Stepwise substitution of a nanobody against a clostridial protein

The target is a protein from Clostridia, probably involved in Fe2+ transport; the sequence used may be one domain of it.

Target sequence: MLKKGGIVLPLSMLPPGKKAVVVDIIGGESIRRRLIDMGIVRGVEILVVKNDVGPLIVGVGEMRFALGFGMAQKILVEEL

Starting nanobody, numbered sequentially along the chain: EVQLVESGGGLVQAGGSLRLSCVASGITIRYNFMAWYRQPPGNERDWVATIFGGDAVYADSVKGRFTVSRDNAKNTLYLQMNSLEPEDTATYYCWDFQTRIWGQGTLVTVSS

This is the structural model for those sequences.
């Protein structure tokens, strides 16, 4: 069921301070399982805390994670 | 100069199939994030699918019916649309996240 308007893009492209909702994970079961262990699944809200040329720092609820750029590229989100 | 040109749209009966093409120039699409979007008449543009590397993900409304692929030799992105429904009627756009360029779109009309 499509909703209005939002651009779906890799999490790695969001600036700091933005919130987004996970649309899907690009890749096979290995990456999905790793992200599930971090609470990153479709429908989950992620806050981008820091985004520099290296790892992203993201928030899922009260938890904070460092995500490598390659991993963050595979998380598709819709910006809130 | 970067251009994306969609083609392959047209009128098709419900249950039918179409293949849309998006020919890119000014960029090489081989390793890029590329996406298809659609804009139903009078509505906002909606995400359809994204491809990166050898993997693609789809909106729930098209999963199982639509397939994204690319032909690197032709620098062309495809959208194969099967089991089309009137709700799929829209102008379809390809999109390149690196350049943030949209194509001009190709209209798909699905009649019942």
């Amino acid at each position: 069921m499509l909703k209005k308007g939002g651009i779906v893009l890799p999490l790695s492209m969001l600036p700091p301070g933005k919130k987004a909702v996970v649309v899907d994970i690009i890749g096979g079961e290995s990456i999905r399982r790793r992200l599930i262990d971090m609470g990153i699944v479709r429908g989950v809200e992620i806050l981008v805390v820091k985004n520099d040329v290296g790892p992203l720092i993201v928030g899922v609820g009260e938890m904070r994670f460092a995500l490598g750029f390659g991993m963050a590229q595979k998380i598709l989100v819709e910006e809130l | 100069e970067v251009q994306l040109v969609e083609s392959g749209g047209g009128l098709v009966q419900a249950g039918g199939s179409l293949r849309l093409s998006c020919v890119a120039s000014g960029i090489t699409i081989r390793y890029n994030f590329m996406a298809w979007y659609r804009q139903p008449p009078g509505n906002e543009r909606d995400w359809v699918a994204t491809i990166f590397g050898g993997d693609a993900v789809y909106a729930d409304s098209v999963k199982g019916r639509f397939t994204v692929s690319r032909d690197n030799a032709k620098n062309t992105l495809y959208l194969q649309m099967n089991s089309l429904e009137p709700e799929d009627t829209a102008t379809y756009y390809c999109w390149d996240f690196q350049t943030r360029i949209w194509g001009q779109g190709t209209l798909v009309t699905v009649s019942s």

Every structure and every outcome described here was computed; nothing has been measured at the bench, so the effects are model-based predictions.

The first candidate carried two substitutions in CDR1, T28D and Y31F. Together they are expected to enhance affinity by a large margin over the starting nanobody, and the pair was carried forward as the new template. The contacts do not explain why. The starting nanobody could not be placed on the target with any confidence, so there was no reliable earlier interface for comparison, and in the new model neither Asp28 nor Phe31 of the binder kept a lasting contact with the target. One substitution added a negative charge and the other removed a hydroxyl group, but their separate shares cannot be told apart.

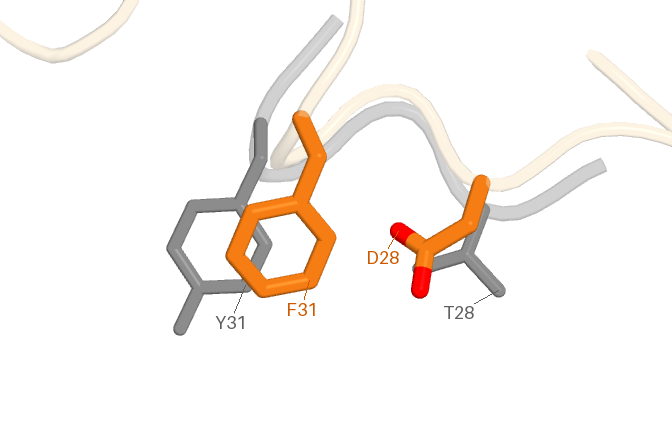
Close-up of T28D and Y31F, with the old side chains in gray and the new ones in orange; no target residue, which would be blue, is close enough to be drawn. Only one of the repeated predictions is pictured each time, with dashes for its possible hydrogen bonds; some don't hold up in repeat predictions, and the text doesn't count them.

The next candidate tested F97G in CDR3. It is predicted to be harmless, ranking level with the template, which was therefore retained. In the template, the binder's Phe97 lay against Val8, Leu9, Pro10 and Met13 of the target, a greasy patch that suits an aromatic ring. Gly97 kept only a faint contact with Met13. Elsewhere, the binder's Phe52 settled against Gln73 of the target, while the binder's Glu44 lost a hydrogen bond to the backbone of Gly5. The gain at Phe52 may have helped to offset the losses, which would suggest that the large ring at position 97 was not indispensable.

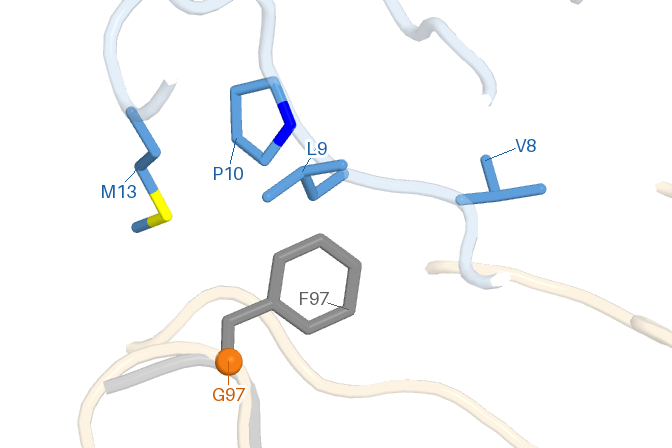
Close-up of F97G, with target residues Val8, Leu9, Pro10 and Met13.

F52W, in CDR2, ranked far worse than the template and was not kept. Phe52 of the binder had touched Ile26 and Gln73 of the target only lightly. With Trp52 in its place, the model no longer gave a trustworthy placement of the nanobody, so no new contacts can be described. Both side chains are aromatic, which makes size the obvious difference; the larger indole may simply have been too bulky for this spot.

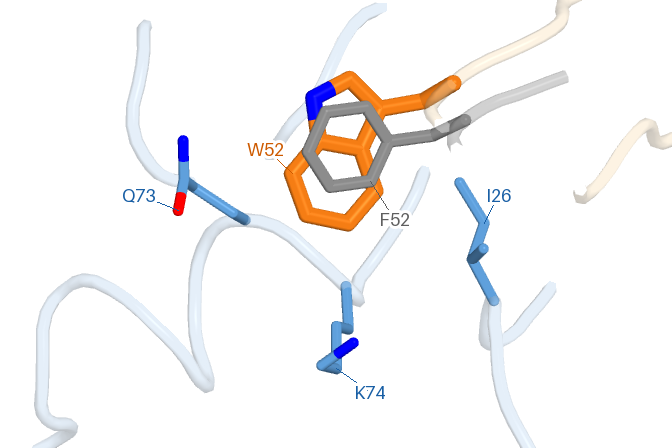
Close-up of F52W, with target residues Ile26, Gln73 and Lys74.

A56E, also in CDR2, is predicted to be strongly harmful, and the template stood. Ala56 of the binder made a slight contact with Ile26 of the target. Glutamate is both longer and negatively charged, and Ile26 offers a hydrophobic side chain that cannot pair with that charge. Either the added length or the charge could have been at fault, but the binding arrangement became uncertain, so the model does not show which.

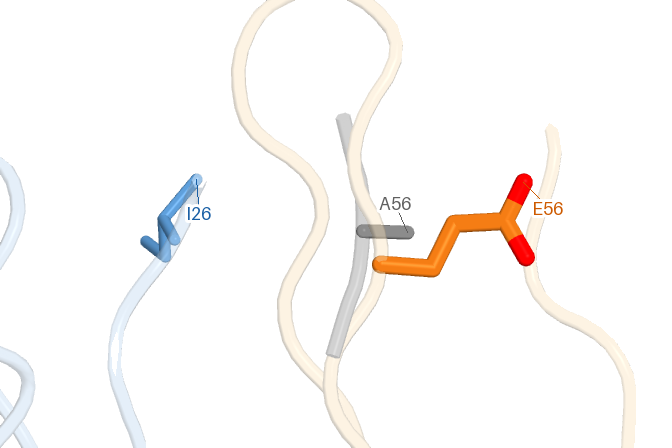
Close-up of A56E, with target residue Ile26.

A candidate combining A56G in CDR2 with F97N in CDR3 is predicted to bind much more weakly than the template, which again remained in place. The template's Ala56 had grazed Ile26 of the target, and its Phe97 had covered Val8, Leu9, Pro10 and Met13. Neither replacement could be assigned a dependable position. Asn97 would bring a polar amide to a hydrophobic patch, a plausible mismatch, but the accompanying change to glycine prevents any firm assignment of blame.

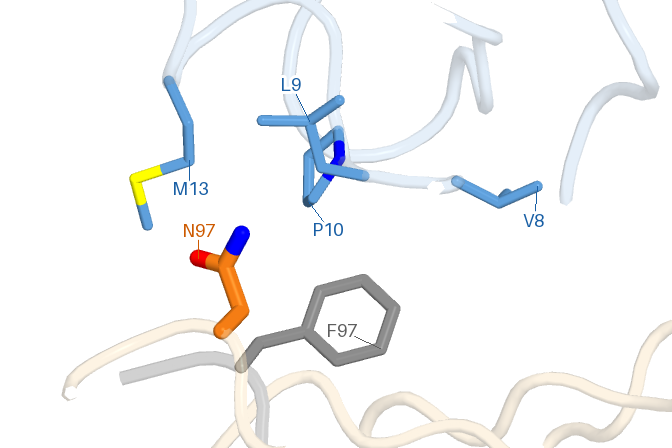
Close-up of F97N, with target residues Val8, Leu9, Pro10 and Met13.

Two neighbouring CDR2 substitutions, I51V and F52L, came next. The pair is expected to reduce affinity severely, and it was set aside. In the template, Ile51 brushed Ile26 of the target, while Phe52 lightly touched Ile26 and Gln73. Both replacements stayed hydrophobic, yet the predicted complex lost its definition. A possible reason is that smaller, non-aromatic side chains filled the space less well, although the two effects were not separated.

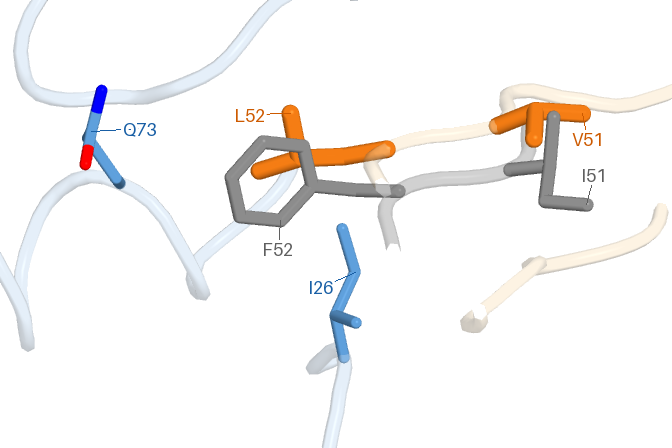
Close-up of F52L and I51V, with target residues Ile26 and Gln73.

T50V and F52I, again both in CDR2, ranked far worse than the template, which was left unchanged. The binder's Thr50 had rested against Leu76 of the target, and its Phe52 had made light contact with Ile26 and Gln73. Valine is close to threonine in size but lacks the hydroxyl group, whereas isoleucine lacks the aromatic ring of phenylalanine. Either loss may have mattered; with no reliable placement for the variant, the pair cannot be resolved further.

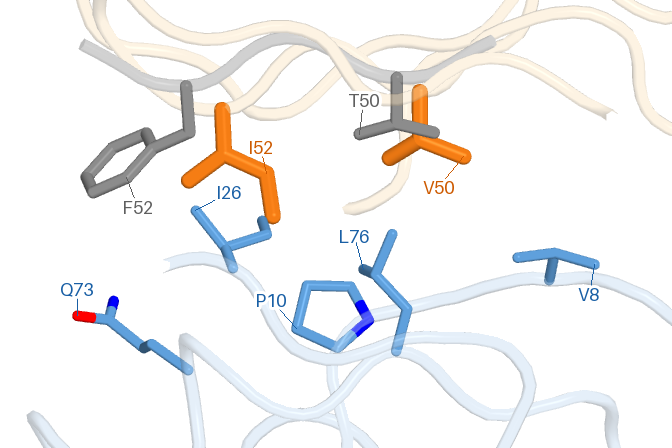
Close-up of F52I and T50V, with target residues Val8, Pro10, Ile26, Gln73 and Leu76.

F33W in CDR1 was then joined to I51L in CDR2. This combination is predicted to be very harmful, and the template was kept. Phe33 of the binder had lain against Pro10 and Gln73 of the target, and Ile51 had a marginal contact with Ile26. Both substitutions preserved hydrophobic character, so a loss of greasiness is an unlikely cause. The greater bulk of Trp33 may have been hard to accommodate, but the altered shape at position 51 could have contributed as well.

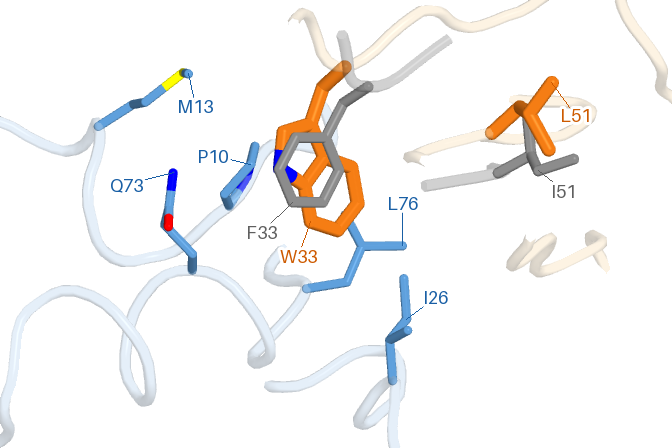
Close-up of F33W and I51L, with target residues Pro10, Met13, Ile26, Gln73 and Leu76.

The pairing of F52W in CDR2 with F97Q in CDR3 is predicted to bind far more weakly, and so it did not replace the template. F52W had already proved strongly unfavourable by itself, which may be enough to account for this result. F97Q additionally exchanged an aromatic side chain, packed against Val8, Leu9, Pro10 and Met13 of the target, for a polar one. No credible arrangement emerged from the modelling, and the share due to Gln97 is unknown.

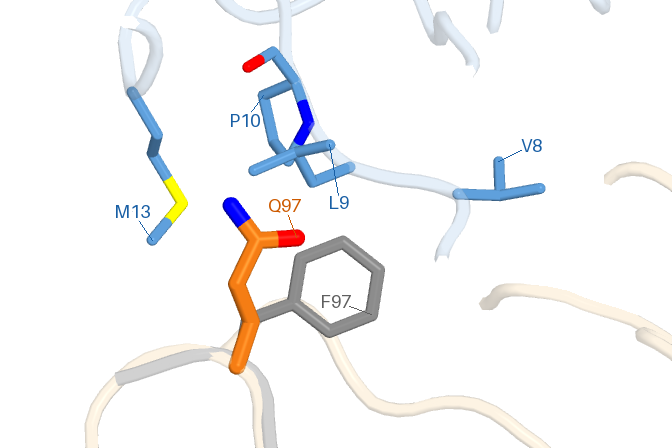
Close-up of F97Q, with the variant laid onto the earlier design's pose and target residues Val8, Leu9, Pro10 and Met13.

D55G in CDR2 and R100K in CDR3 were introduced together. The candidate ranked far worse, leaving the template as it was. Asp55 of the binder had packed against Ile26 of the target, and Arg100 had made slight contact with Leu9 and Met13. Lysine retains the positive charge of arginine, whereas glycine removes the aspartate side chain altogether. That removal may have been the more disruptive change, but the lack of a confident model leaves the question open.

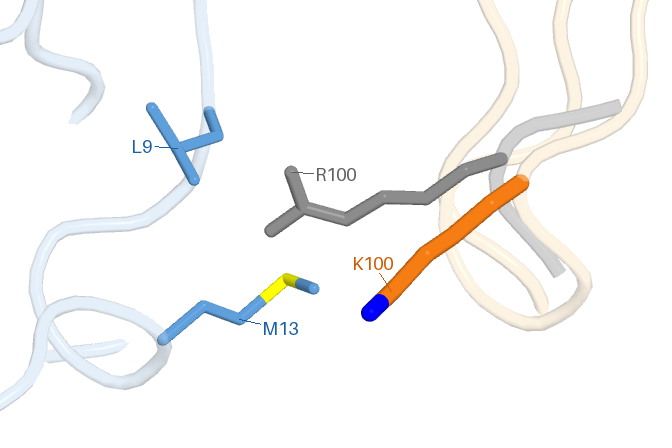
Close-up of R100K, with the variant laid onto the earlier design's pose and target residues Leu9 and Met13.

I51N, a single CDR2 substitution, is predicted to be harmful, though less drastically than many of the changes above. The template was retained. Ile51 had touched Ile26 of the target lightly; Asn51 kept no lasting contact, and the whole nanobody shifted on the surface. The binder's Tyr37 thereby left Ile7, and its Glu44 lost both its packing against Lys4 and its hydrogen bond to the backbone of Gly5. A polar amide was probably a poorer partner for Ile26 than the original hydrocarbon side chain.

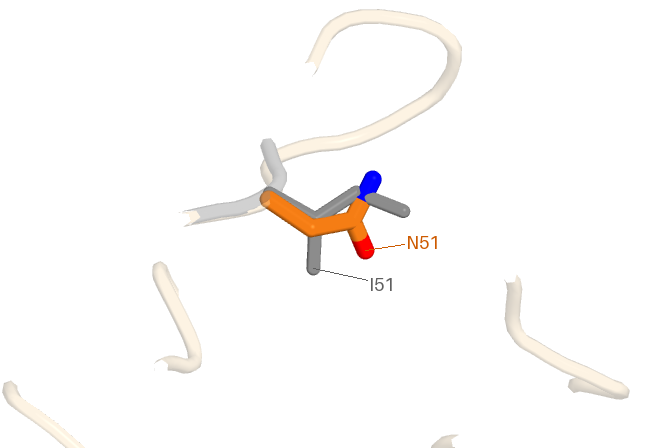
Close-up of I51N, with the old binder laid onto the new pose; no target residue is close enough to be drawn.

T50M, in CDR2, is expected to reduce affinity greatly, and it was not adopted. Thr50 of the binder had packed against Leu76 of the target. Methionine is more hydrophobic than threonine and might seem a natural partner for leucine, yet the model lost its confident placement. The longer side chain may have crowded this position, so that extra greasiness was no compensation.

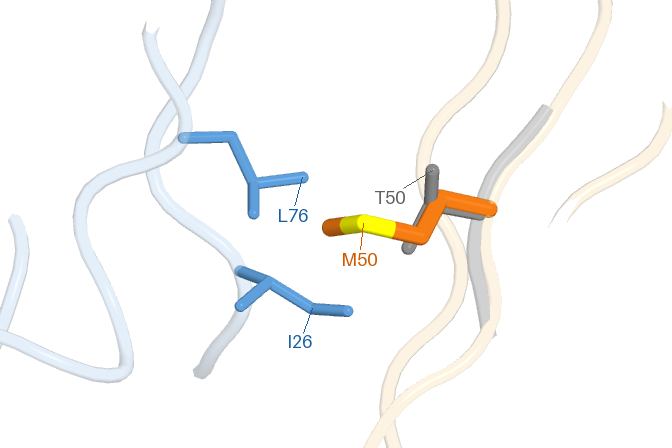
Close-up of T50M, with the variant laid onto the earlier design's pose and target residues Ile26 and Leu76.

F52L and A56F, both in CDR2, formed the following candidate. It ranked far worse than the template, which was carried on unchanged. The pair moved aromatic bulk from position 52 to position 56. In the template, Phe52 had lightly touched Ile26 and Gln73 of the target, and Ala56 had skimmed Ile26. The result suggests that the two sites were not interchangeable, but the contacts of the new arrangement could not be defined.

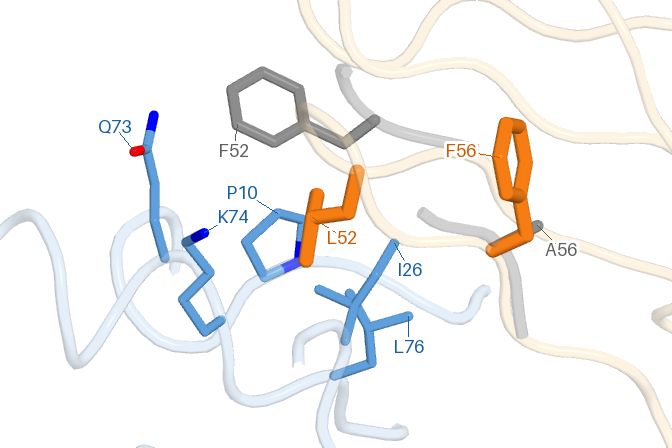
Close-up of F52L and A56F, with the variant laid onto the earlier design's pose and target residues Pro10, Ile26, Gln73, Lys74 and Leu76.

F52R in CDR2 was combined with R100I in CDR3, and the product is predicted to be strongly harmful; the template remained the reference. The first substitution placed a positive charge where Phe52 had made slight contact with Ile26 and Gln73 of the target. The second removed a positive charge from a residue lightly touching Leu9 and Met13. Arg52 may have been repelled by the nearby Lys74 of the target, but its effect was not isolated from that of Ile100.

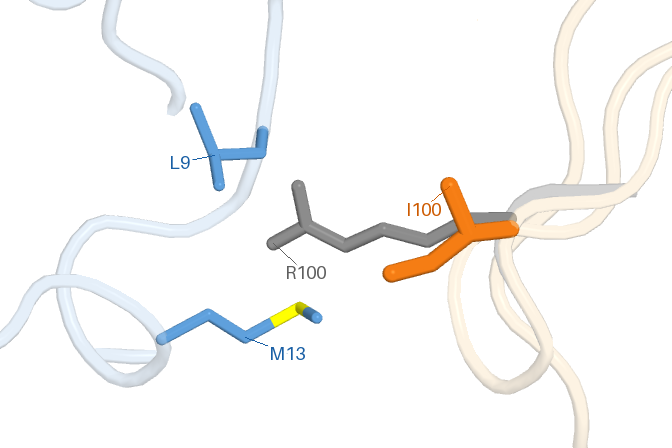
Close-up of R100I, with the variant laid onto the earlier design's pose and target residues Leu9 and Met13.

R30E, in CDR1, is predicted to bind more tightly than the template and was carried forward in its place. Neither Arg30 nor Glu30 of the binder held a steady contact with the target, so direct packing does not account for the gain. The substitution reversed a charge, and the target has several basic residues around the site, including Lys4, Arg32, Arg42 and Lys74. A more favourable long-range electrostatic balance is therefore possible, but unproven.

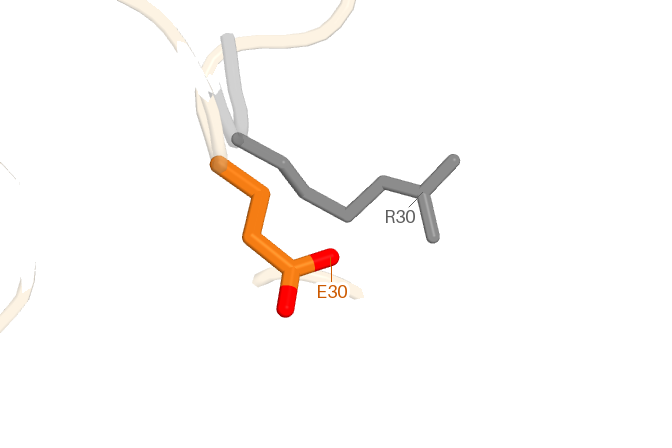
Close-up of R30E; no target residue is close enough to be drawn.

W95V and F97W, both in CDR3, were tried on this new template. The pair is predicted to bind much more weakly and was rejected. Trp95 of the binder had packed against Ile7 of the target, a contact that Val95 did not keep. Trp97 retained Leu9 and Pro10 but not Val8. The binder's Phe33 moved from Pro10 towards Ile26 and Lys74, and its Trp47 gained Leu76, while Glu44 lost its packing on Gly5 and Arg45 lost a backbone-to-backbone hydrogen bond with the same residue. The smaller Val95 probably left Ile7 poorly covered, although Trp97 may also have disturbed the fit.

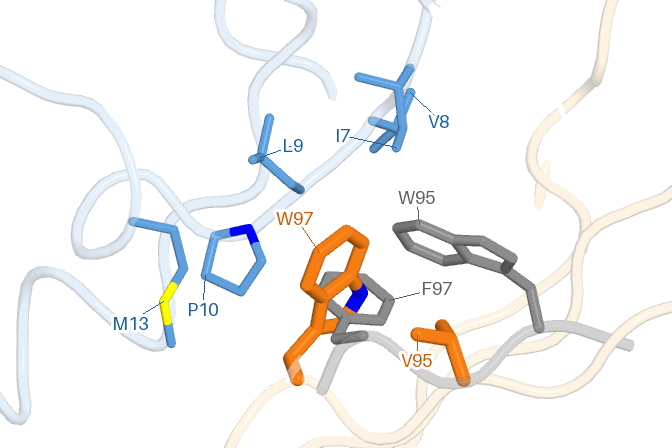
Close-up of F97W and W95V, with target residues Ile7, Val8, Leu9, Pro10 and Met13.

Y58F in CDR2 and F97V in CDR3 made up the next candidate. It is expected to enhance affinity by a large margin, and it became the new template. Tyr58 of the binder had touched Asp24 of the target only slightly, and Phe58 made no lasting contact. Val97 packed against Pro10 and Met13, giving up Val8 and Leu9, but the binder's Trp95 and Arg100 both now packed against Leu9. A compact hydrophobic side chain at position 97 may have let its neighbours approach more closely; the contribution of Y58F remains unknown.

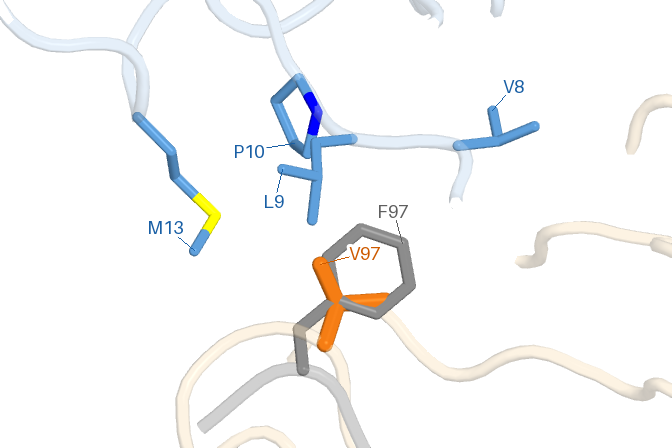
Close-up of F97V, with target residues Val8, Leu9, Pro10 and Met13.

A56L, in CDR2, was tested on that template and ranked far worse, so it was discarded. Ala56 had made only a marginal contact with Ile26 of the target, and Leu56 held none steadily. The binder's Asp55 gained a salt bridge with Lys74 and its Val57 packed against Leu76, but Phe52 lost Gln73, Asp55 lost Gly27 and Trp95 lost Leu9. Leucine is hydrophobic, so its extra bulk is the likelier problem.

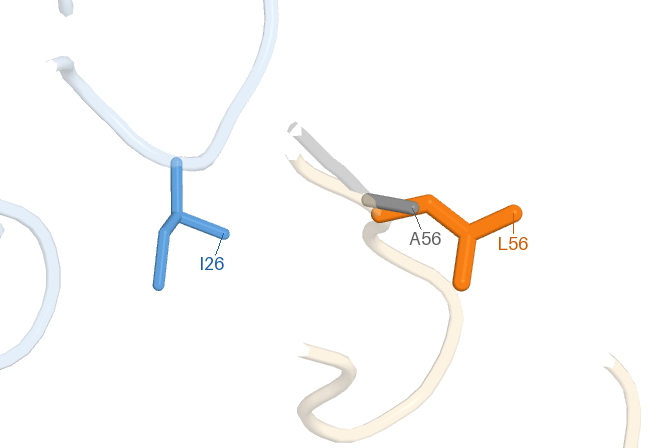
Close-up of A56L, with target residue Ile26.

The best design overall was thus the template carrying T28D, Y31F, R30E, Y58F and F97V, which ranked far better than the starting nanobody and has a confidently predicted interface.

Best design: EVQLVESGGGLVQAGGSLRLSCVASGIDIEFNFMAWYRQPPGNERDWVATIFGGDAVFADSVKGRFTVSRDNAKNTLYLQMNSLEPEDTATYYCWDVQTRIWGQGTLVTVSS

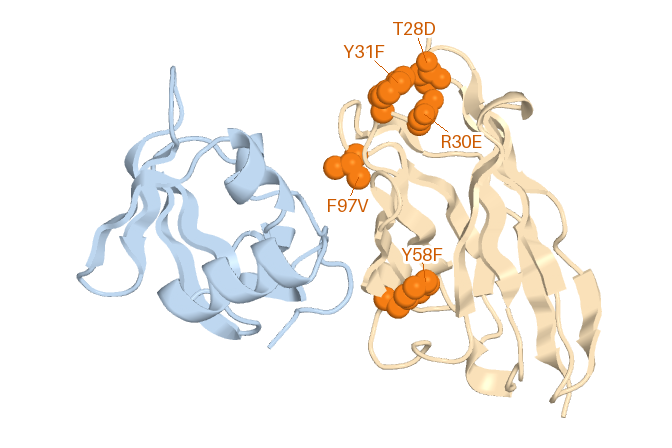
The whole final complex, with the target in pale blue, the binder in pale orange and the side chains that differ from the start as orange spheres.

The predictions favor a binder that covers the target's hydrophobic loop, Ile7 to Pro10, together with Met13, and that also fits closely against Ile26, Gln73 and Leu76. In CDR3, Trp95 covers Ile7 and Leu9, and a compact hydrophobic residue at position 97 appears suitable: valine was present in the best design, and glycine was tolerated, whereas asparagine, glutamine and tryptophan appeared only in unfavourable pairs. Arg100 packs on Leu9, and both pairs that replaced it ranked far worse, though neither isolated its role.

In CDR2, the predictions favor phenylalanine at position 52, threonine at 50, isoleucine at 51 and alanine at 56. Tryptophan at 52, methionine at 50, asparagine at 51 and glutamate or leucine at 56 were each unfavourable alone; the other replacements at these sites were tested only in pairs. Added bulk at positions 50, 52 and 56 is therefore best avoided. Phe33 in CDR1, against Pro10 and Gln73, also seems worth keeping, with the same reservation about paired evidence.

The framework contributes as well. Tyr37 and Trp102 pack on Ile7, Trp47 on Val8 and Val23, and Glu44 on Lys4 and Gly5, while Asp60 forms a salt bridge with Arg42. Lys63 lies close to Arg42 with the same charge, an untested liability. Acidic residues at the edge of CDR1 may suit this rather basic surface: R30E was favourable alone, while the benefit of T28D cannot be separated from that of Y31F.